Editing a minibinder against a Planctomycetota acylphosphatase

The target is an acylphosphatase from Planctomycetota, possibly one domain of a longer protein. Its binding site spans a glycine-rich loop, the helix that follows, part of another helix and the end of the chain.

Target sequence: MSIESNQERCCVSDITERILFSGKVQGVGFRWTTERIAARLFLRGFVCNLPDGRVETVVAGSAVSIQQLVEKLQERFGLGLTDVQRQTLEPAHEFTEFVIRR

Starting minibinder, 86 residues: GEEAEAFLFQNLDMVMDVLYKHGIKLSSADVGKSEEDQAKMMKVFLEARDKGIEDDVEKARFFVKNYTKLNPRFREAYEKQKPAFQ

Predicted starting complex, target first:
Amino acid sequence: MSIESNQERCCVSDITERILFSGKVQGVGFRWTTERIAARLFLRGFVCNLPDGRVETVVAGSAVSIQQLVEKLQERFGLGLTDVQRQTLEPAHEFTEFVIRR
Amino acid sequence: GEEAEAFLFQNLDMVMDVLYKHGIKLSSADVGKSEEDQAKMMKVFLEARDKGIEDDVEKARFFVKNYTKLNPRFREAYEKQKPAFQ
């Protein structure tokens, strides 16, 4: 329990994932729902629509919070969310907030 | 509650897509992320529904016209892009 309180608590266990969502995910409020949930989980990054009909998010934070984001989206969009592809990015990315880019 | 949020988010998704197709690239920070901002946006979308505006492009134009009056930050971000949409 000798972790430097402010610095190590800020940086411990942060990862960055690229997540691709497939299904009925564009034009249904998915990006705005993603941003709402991500903000409540203190995640940073962005979400955007891809030309191929998928939604991409690059999200930084704890592995637990990122898993919770995915689970809440799966719960909220159910049958409309047909696939979730996840990849950890190296090195981890730095973001200051979570935004919808497009 | 959840149905009201879904209504708001579905309309915002559509408006951002319509604006993007017309060359207007806005982030959620430009549109507004606060509860106050979302209440203003909800008011505009409910007004559009009450007026029977169902066409996506017509609704996006209605949204821009009315929401710029309610959110100066949105107005500034929108107008910087030389809007040909109106």

On the target, the loop is Gly27, Val28 and Gly29, and the helix carries Phe30, Arg31, Trp32, Thr33, Glu35, Arg36 and Arg40. Arg76, Ile100 and Arg102 lie nearby. The binder meets them mainly with its first helix and the loop after it.

Every structure and outcome here is a prediction, with no measured affinity behind it. All edits are to the binder, and each design is compared with the parent sequence, the best so far.

Problem: What does D13W+S28R+V31I+K33E, in the first helix and loop, do to the starting binder?

Solution: It is a far poorer predicted binder, with no reliable pose. In the parent, Asp13 hydrogen-bonds to the target's backbone at Val28, Gly29 and Phe30 and pairs with Arg31. Tryptophan cannot reproduce that. K33E also replaces the partner of target Glu35 with a like charge, so several causes are plausible.

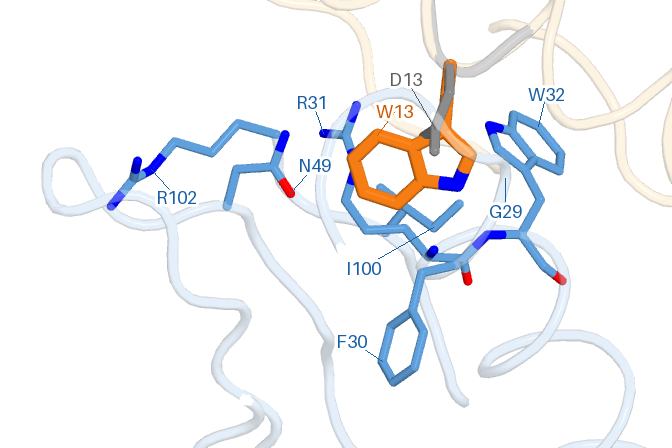
D13W overlaid on the parent's pose near target Gly29, Phe30 and Arg31, with the old side chain gray, the new one orange and target residues blue. Here and below, any dashes link polar atoms that lie close in one sampled model; some don't hold up in repeat predictions, and the text doesn't count them.

Problem: How does E2A+E5R+L12K+D17W, all in the first helix, fare?

Solution: It scores far below the parent, and its placement is uncertain. Binder Glu2, Glu5 and Asp17 had formed salt bridges with target arginines, while Leu12 lay against target Trp32. Removing acids and adding positive charges probably suits this arginine-rich surface badly.

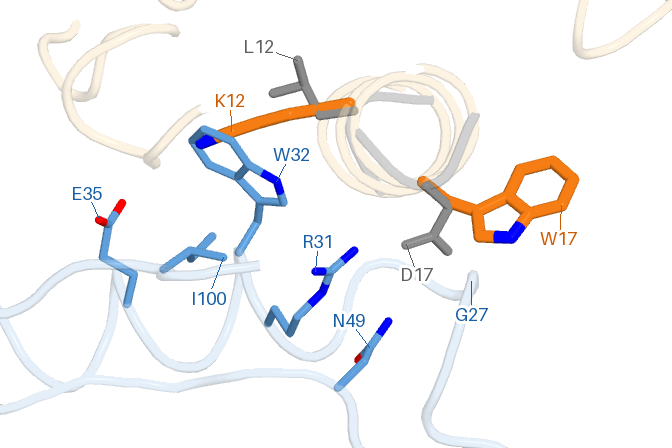
D17W and L12K overlaid on the parent's pose near target Arg31 and Trp32.

Problem: What follows from Q10K+S27D+S28Y+K33P, mostly in the binder's loop?

Solution: These edits are expected to reduce affinity sharply, and no dependable pose emerges. Binder Ser28 had nestled against target Trp32 and Ile100 while hydrogen-bonding to Glu35, a space that may be too tight for tyrosine. Proline also cannot keep binder Lys33's salt bridges to target Glu35 and Glu97.

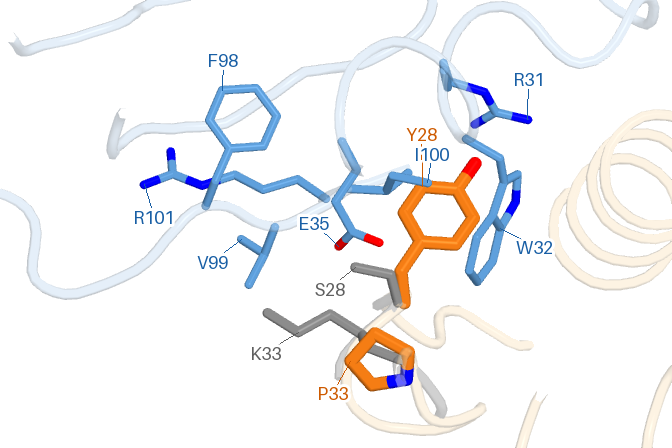
S28Y and K33P overlaid on the parent's pose near target Trp32, Glu35 and Ile100.

Problem: And the loop pair S28Y+G32Y?

Solution: Again the predicted binder is much poorer, with no settled pose. Binder Ser28 rested on target Trp32, and Gly32 only grazed it. Large rings in place of these small residues could crowd the tryptophan or distort the loop.

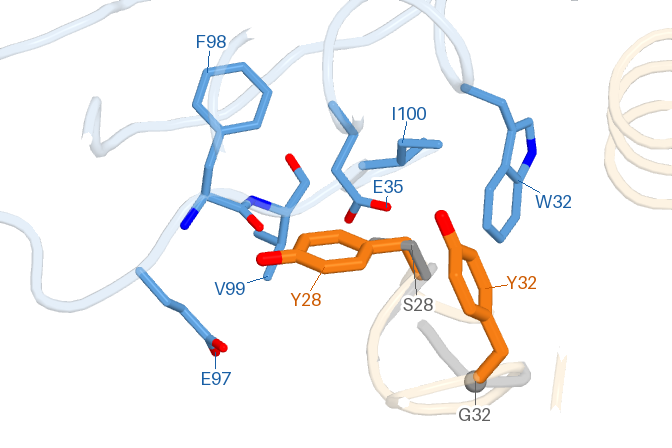
S28Y and G32Y overlaid on the parent's pose near target Trp32 and Ile100.

Problem: How does F9Y+Q38L, an edit in each of the first two helices, compare?

Solution: It scores below the parent. Binder Tyr9 keeps phenylalanine's packing on target Gly29, Trp32, Thr33 and Arg36, and adds a hydrogen bond to Arg36. Leu38 merely leans on that arginine, where glutamine hydrogen-bonded to it. Arg36 also trades its salt bridge with binder Glu5 for one with binder Glu35. With gains and losses mixed, the cause is unclear.

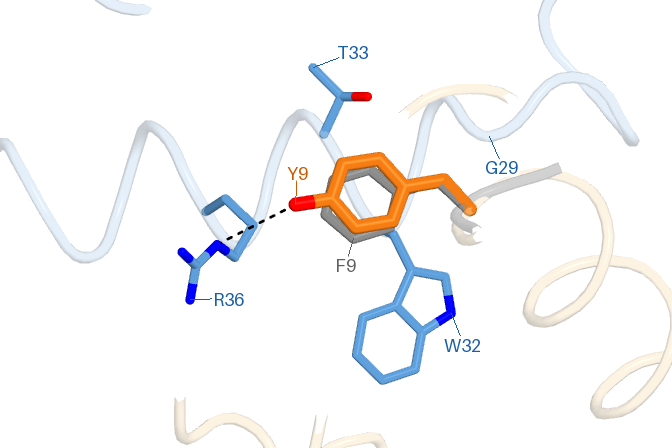
F9Y beside target Gly29, Trp32, Thr33 and Arg36.

Problem: What about M16V+Y20F+D37A+Q38L, in the same helices?

Solution: This is a poorer predicted binder. The shorter Val16 still touches target Trp32 but misses Ile100, and binder Ser28 loses its backbone-to-backbone bond with Ile100. Phe20 stays on target Arg102, and position 37 has no lasting contact. Q38L again gives up the hydrogen bond to target Arg36, a possible shared cost.

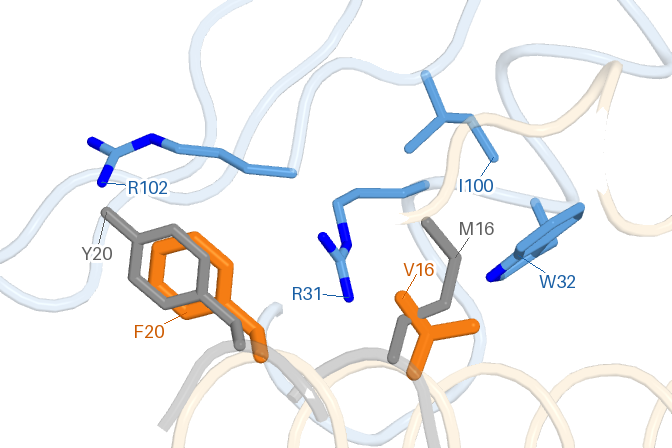
M16V and Y20F near target Trp32, Ile100 and Arg102.

Problem: Where does E5L+D13S+M16Q+Y20F, along the first helix, land?

Solution: It lands far below the parent, without a trustworthy pose. Binder Glu5 and Asp13 lose the charges that engaged target Arg36, Arg76 and Arg31, and polar glutamine replaces the methionine on target Trp32. Any of these could matter.

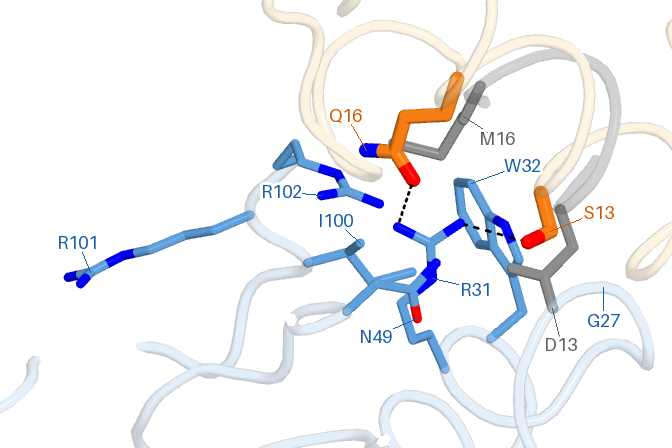
D13S and M16Q near target Arg31, Trp32 and Ile100.

Problem: What is the effect of D13L+S27V?

Solution: The pair is expected to reduce affinity greatly, and the pose is unresolved. Binder Ser27 only brushed the target, so suspicion falls on position 13. Leucine is close to aspartate in size, but its side chain can neither accept backbone hydrogen bonds nor pair with target Arg31.

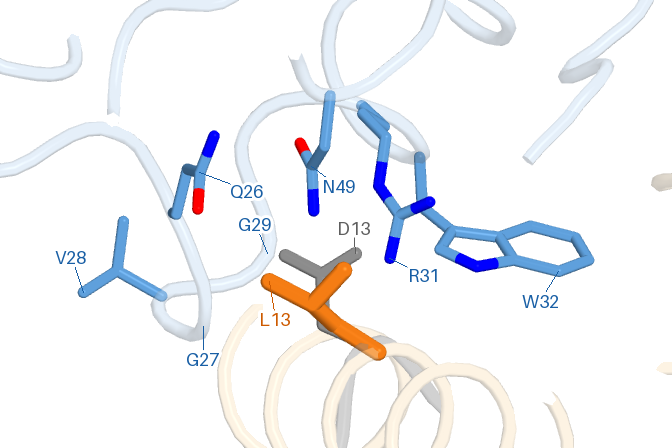
D13L overlaid on the parent's pose near target Val28, Gly29 and Arg31.

Problem: What is the effect of D13E+K25D?

Solution: It is a better predicted binder and becomes the parent sequence. The longer Glu13 keeps the salt bridge with target Arg31, hydrogen-bonds to the backbone of Gly27, Val28, Gly29 and Arg31, and packs on Trp32. Backbone NH groups at the start of a helix typically welcome a carboxylate, and glutamate may fit these better.

Binder Asp17 gains a salt bridge to target Arg102, while some contacts with target Ile100 and Asn49 go. Asp25 makes no stable contact, though its charge could contribute.

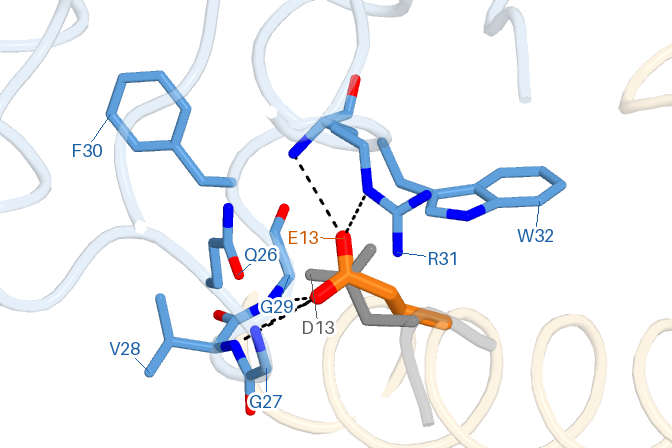
D13E beside the target stretch from Gly27 to Trp32.

Problem: How does F9Y+N11Q, in the first helix, compare with this parent?

Solution: It scores about level, so neither edit is kept. Binder Tyr9 retains the packing on target Trp32, Thr33 and Arg36 and adds a hydrogen bond to Arg36, but binder Glu5 loses its salt bridge there. These may cancel. Position 11 stays clear of the target.

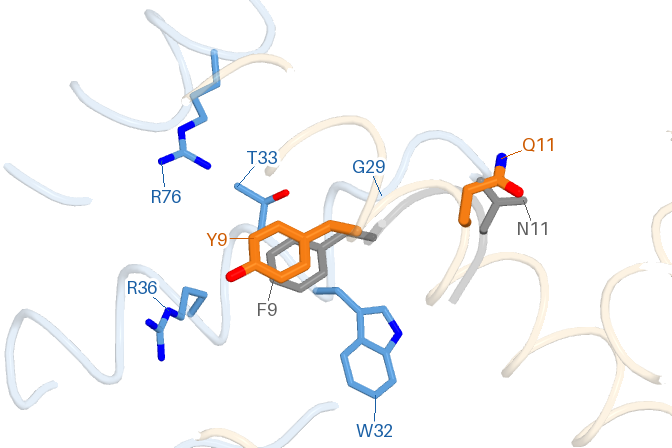
F9Y and N11Q, with target Trp32, Thr33 and Arg36.

Problem: What happens with F9Y+N11Q+M16F+M41I?

Solution: This set is expected to enhance affinity, and all four edits enter the parent sequence. Binder Phe16 packs on target Trp32 and Arg102, whereas methionine touched only Trp32. An aromatic ring suits both an indole and arginine's flat, charged tip. Tyr9 packs as before, without the hydrogen bond.

Since F9Y+N11Q alone was neutral, the gain points to M16F+M41I. Phe16 is the likelier source, although Ile41, with no lasting target contact, might help the fold.

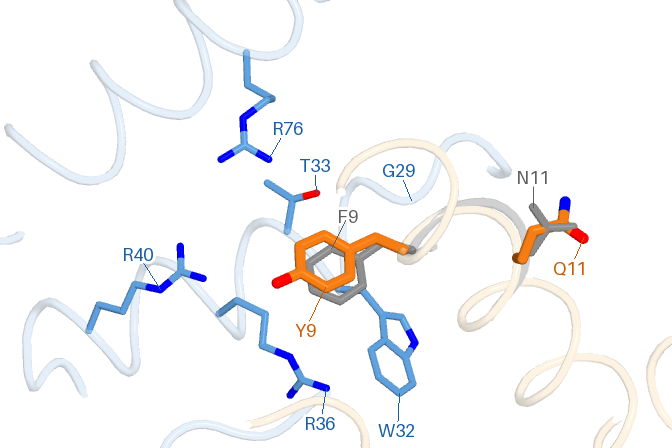
F9Y and N11Q, with target Trp32, Arg36 and Arg40.

Problem: How does L12I+F16Y+Y20L+L26Q, in the first helix and loop, fare?

Solution: It falls far below the parent. Binder Ile12 and Tyr16 still touch target Trp32, and Leu20 touches Arg102, but position 16 no longer reaches that arginine and Gln26 sits out of contact. Binder Asp17 loses its salt bridge to Arg102, while Ser28 and Val31 leave Trp32. The combination seems to loosen the hold on both target residues.

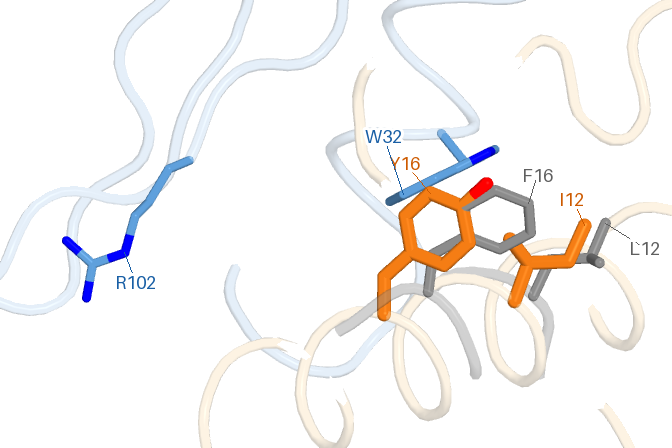
F16Y and L12I beside target Trp32 and Arg102.

Problem: What does E13L+Y20H, in the first helix, do?

Solution: It gives a much poorer predicted binder that cannot be placed reliably. Leucine removes the carboxylate that held the target's backbone from Gly27 to Arg31, echoing D13L. Histidine may also cover target Arg102 less well than binder Tyr20 did.

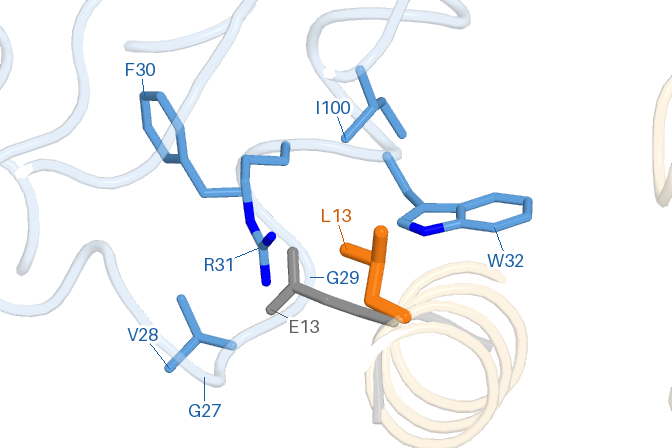
E13L overlaid on the parent's pose near target Gly27 to Trp32.

Problem: And L12I+V31A, in the first helix and loop?

Solution: These edits are expected to reduce affinity. Binder Ile12 keeps leucine's contact with target Trp32. Ala31 loses valine's, gaining a backbone hydrogen bond to target Arg36 instead. Thinner hydrophobic cover on the tryptophan is a likely cost, though isoleucine's different shape could also count.

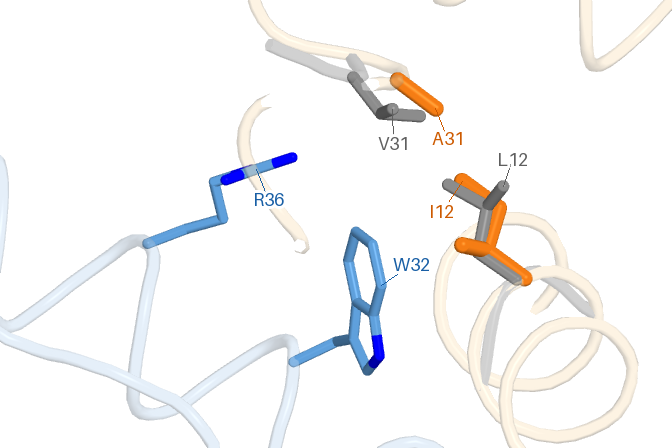
V31A and L12I beside target Trp32 and Arg36.

Problem: How does E13D+F16D+H22Y+L46I, across the first two helices, compare?

Solution: It scores far below the parent. Binder Asp16 forms salt bridges with target Arg31 and Arg102 but puts a charge against Trp32, from which binder Ser28 and Val31 withdraw. Asp13 loses the backbone bonds to target Phe30 and Arg31, and positions 22 and 46 remain off the interface. New salt bridges apparently do not repay the lost packing and hydrogen bonds.

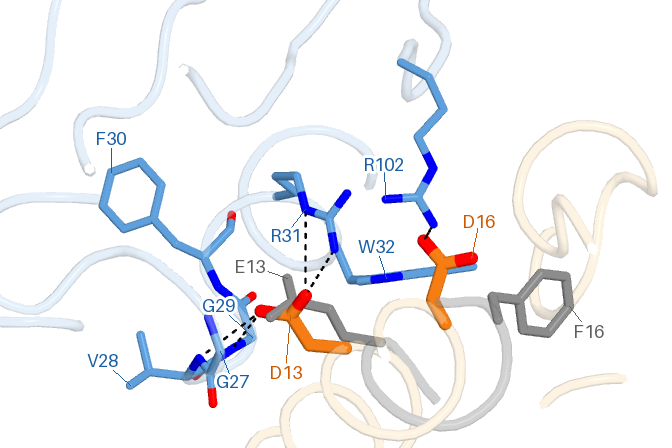
E13D and F16D near target Arg31, Trp32 and Arg102.

Problem: What comes of Y9F+L12D+E13L+G32R, in the first helix and loop?

Solution: Predicted affinity drops steeply, and no convincing pose is found. Binder Phe9 served in earlier parents, so the others are likelier causes. Leu13 removes the acid at the target's loop, Asp12 replaces a hydrophobic partner of target Trp32, and Arg32 brings positive charge near target Arg36.

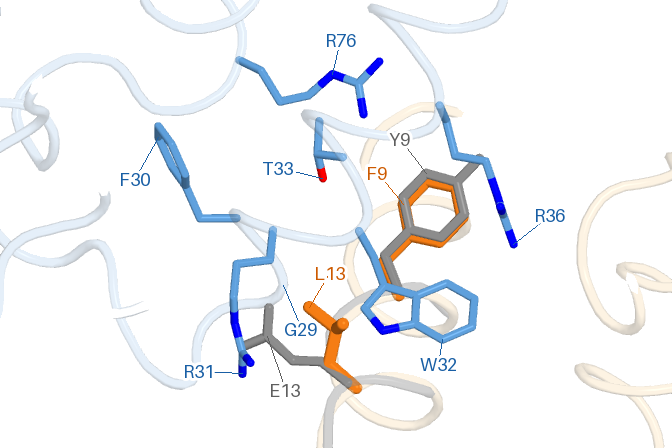
E13L and Y9F overlaid on the parent's pose near target Arg31, Trp32 and Arg36.

Problem: What about Y9I+Y20L, in the first helix?

Solution: The result is a far poorer predicted binder with an uncertain pose. Binder Tyr9 had covered target Trp32, Thr33 and Arg36, and Tyr20 lay on Arg102. Branched aliphatic side chains probably cannot replace those flat rings, though the two effects cannot be separated.

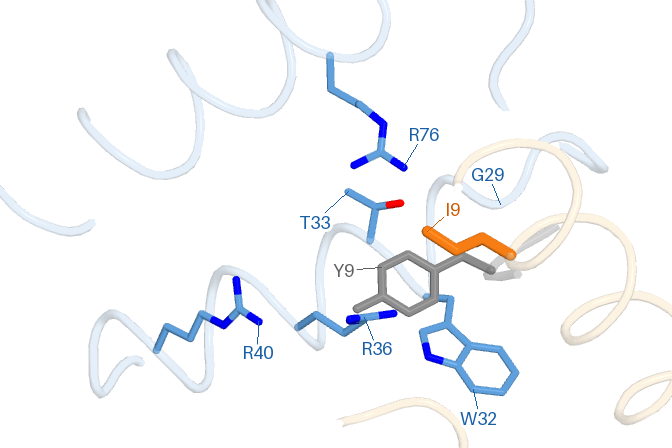
Y9I near target Trp32, Thr33 and Arg36.

The best design overall carries F9Y+N11Q+D13E+M16F+K25D+M41I. It scores far above the start, with a confidently predicted interface.

Final sequence: GEEAEAFLYQQLEMVFDVLYKHGIDLSSADVGKSEEDQAKIMKVFLEARDKGIEDDVEKARFFVKNYTKLNPRFREAYEKQKPAFQ

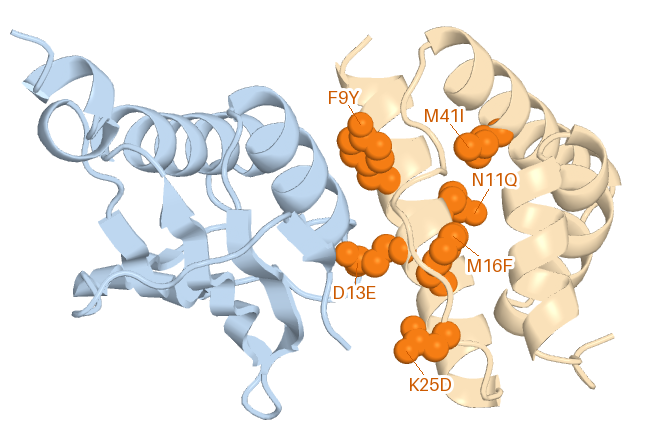
The final complex, with the target pale blue, the binder pale orange and side chains that differ from the start as orange spheres.

For this target, the predictions favor an acid at binder position 13, preferably glutamate, to engage the backbone from Gly27 to Arg31 and pair with Arg31. They favor surrounding target Trp32 with phenylalanine or tyrosine at binder position 9, leucine at 12, phenylalanine at 16, a small serine at 28 and valine at 31. Binder Phe16 and Tyr20 also cover target Arg102.

Around that core, the favored charges complement the target: binder Glu5 meets Arg40 and Arg76, Asp17 meets Arg31 and Arg102, and Lys33 meets target Glu35. The predictions argue against an uncharged residue at binder position 13, charges at 12 or 16, bulk at 28 or 32, and aliphatic replacements at 9 and 20. Because edits always came in groups, each preference for a single position remains an inference.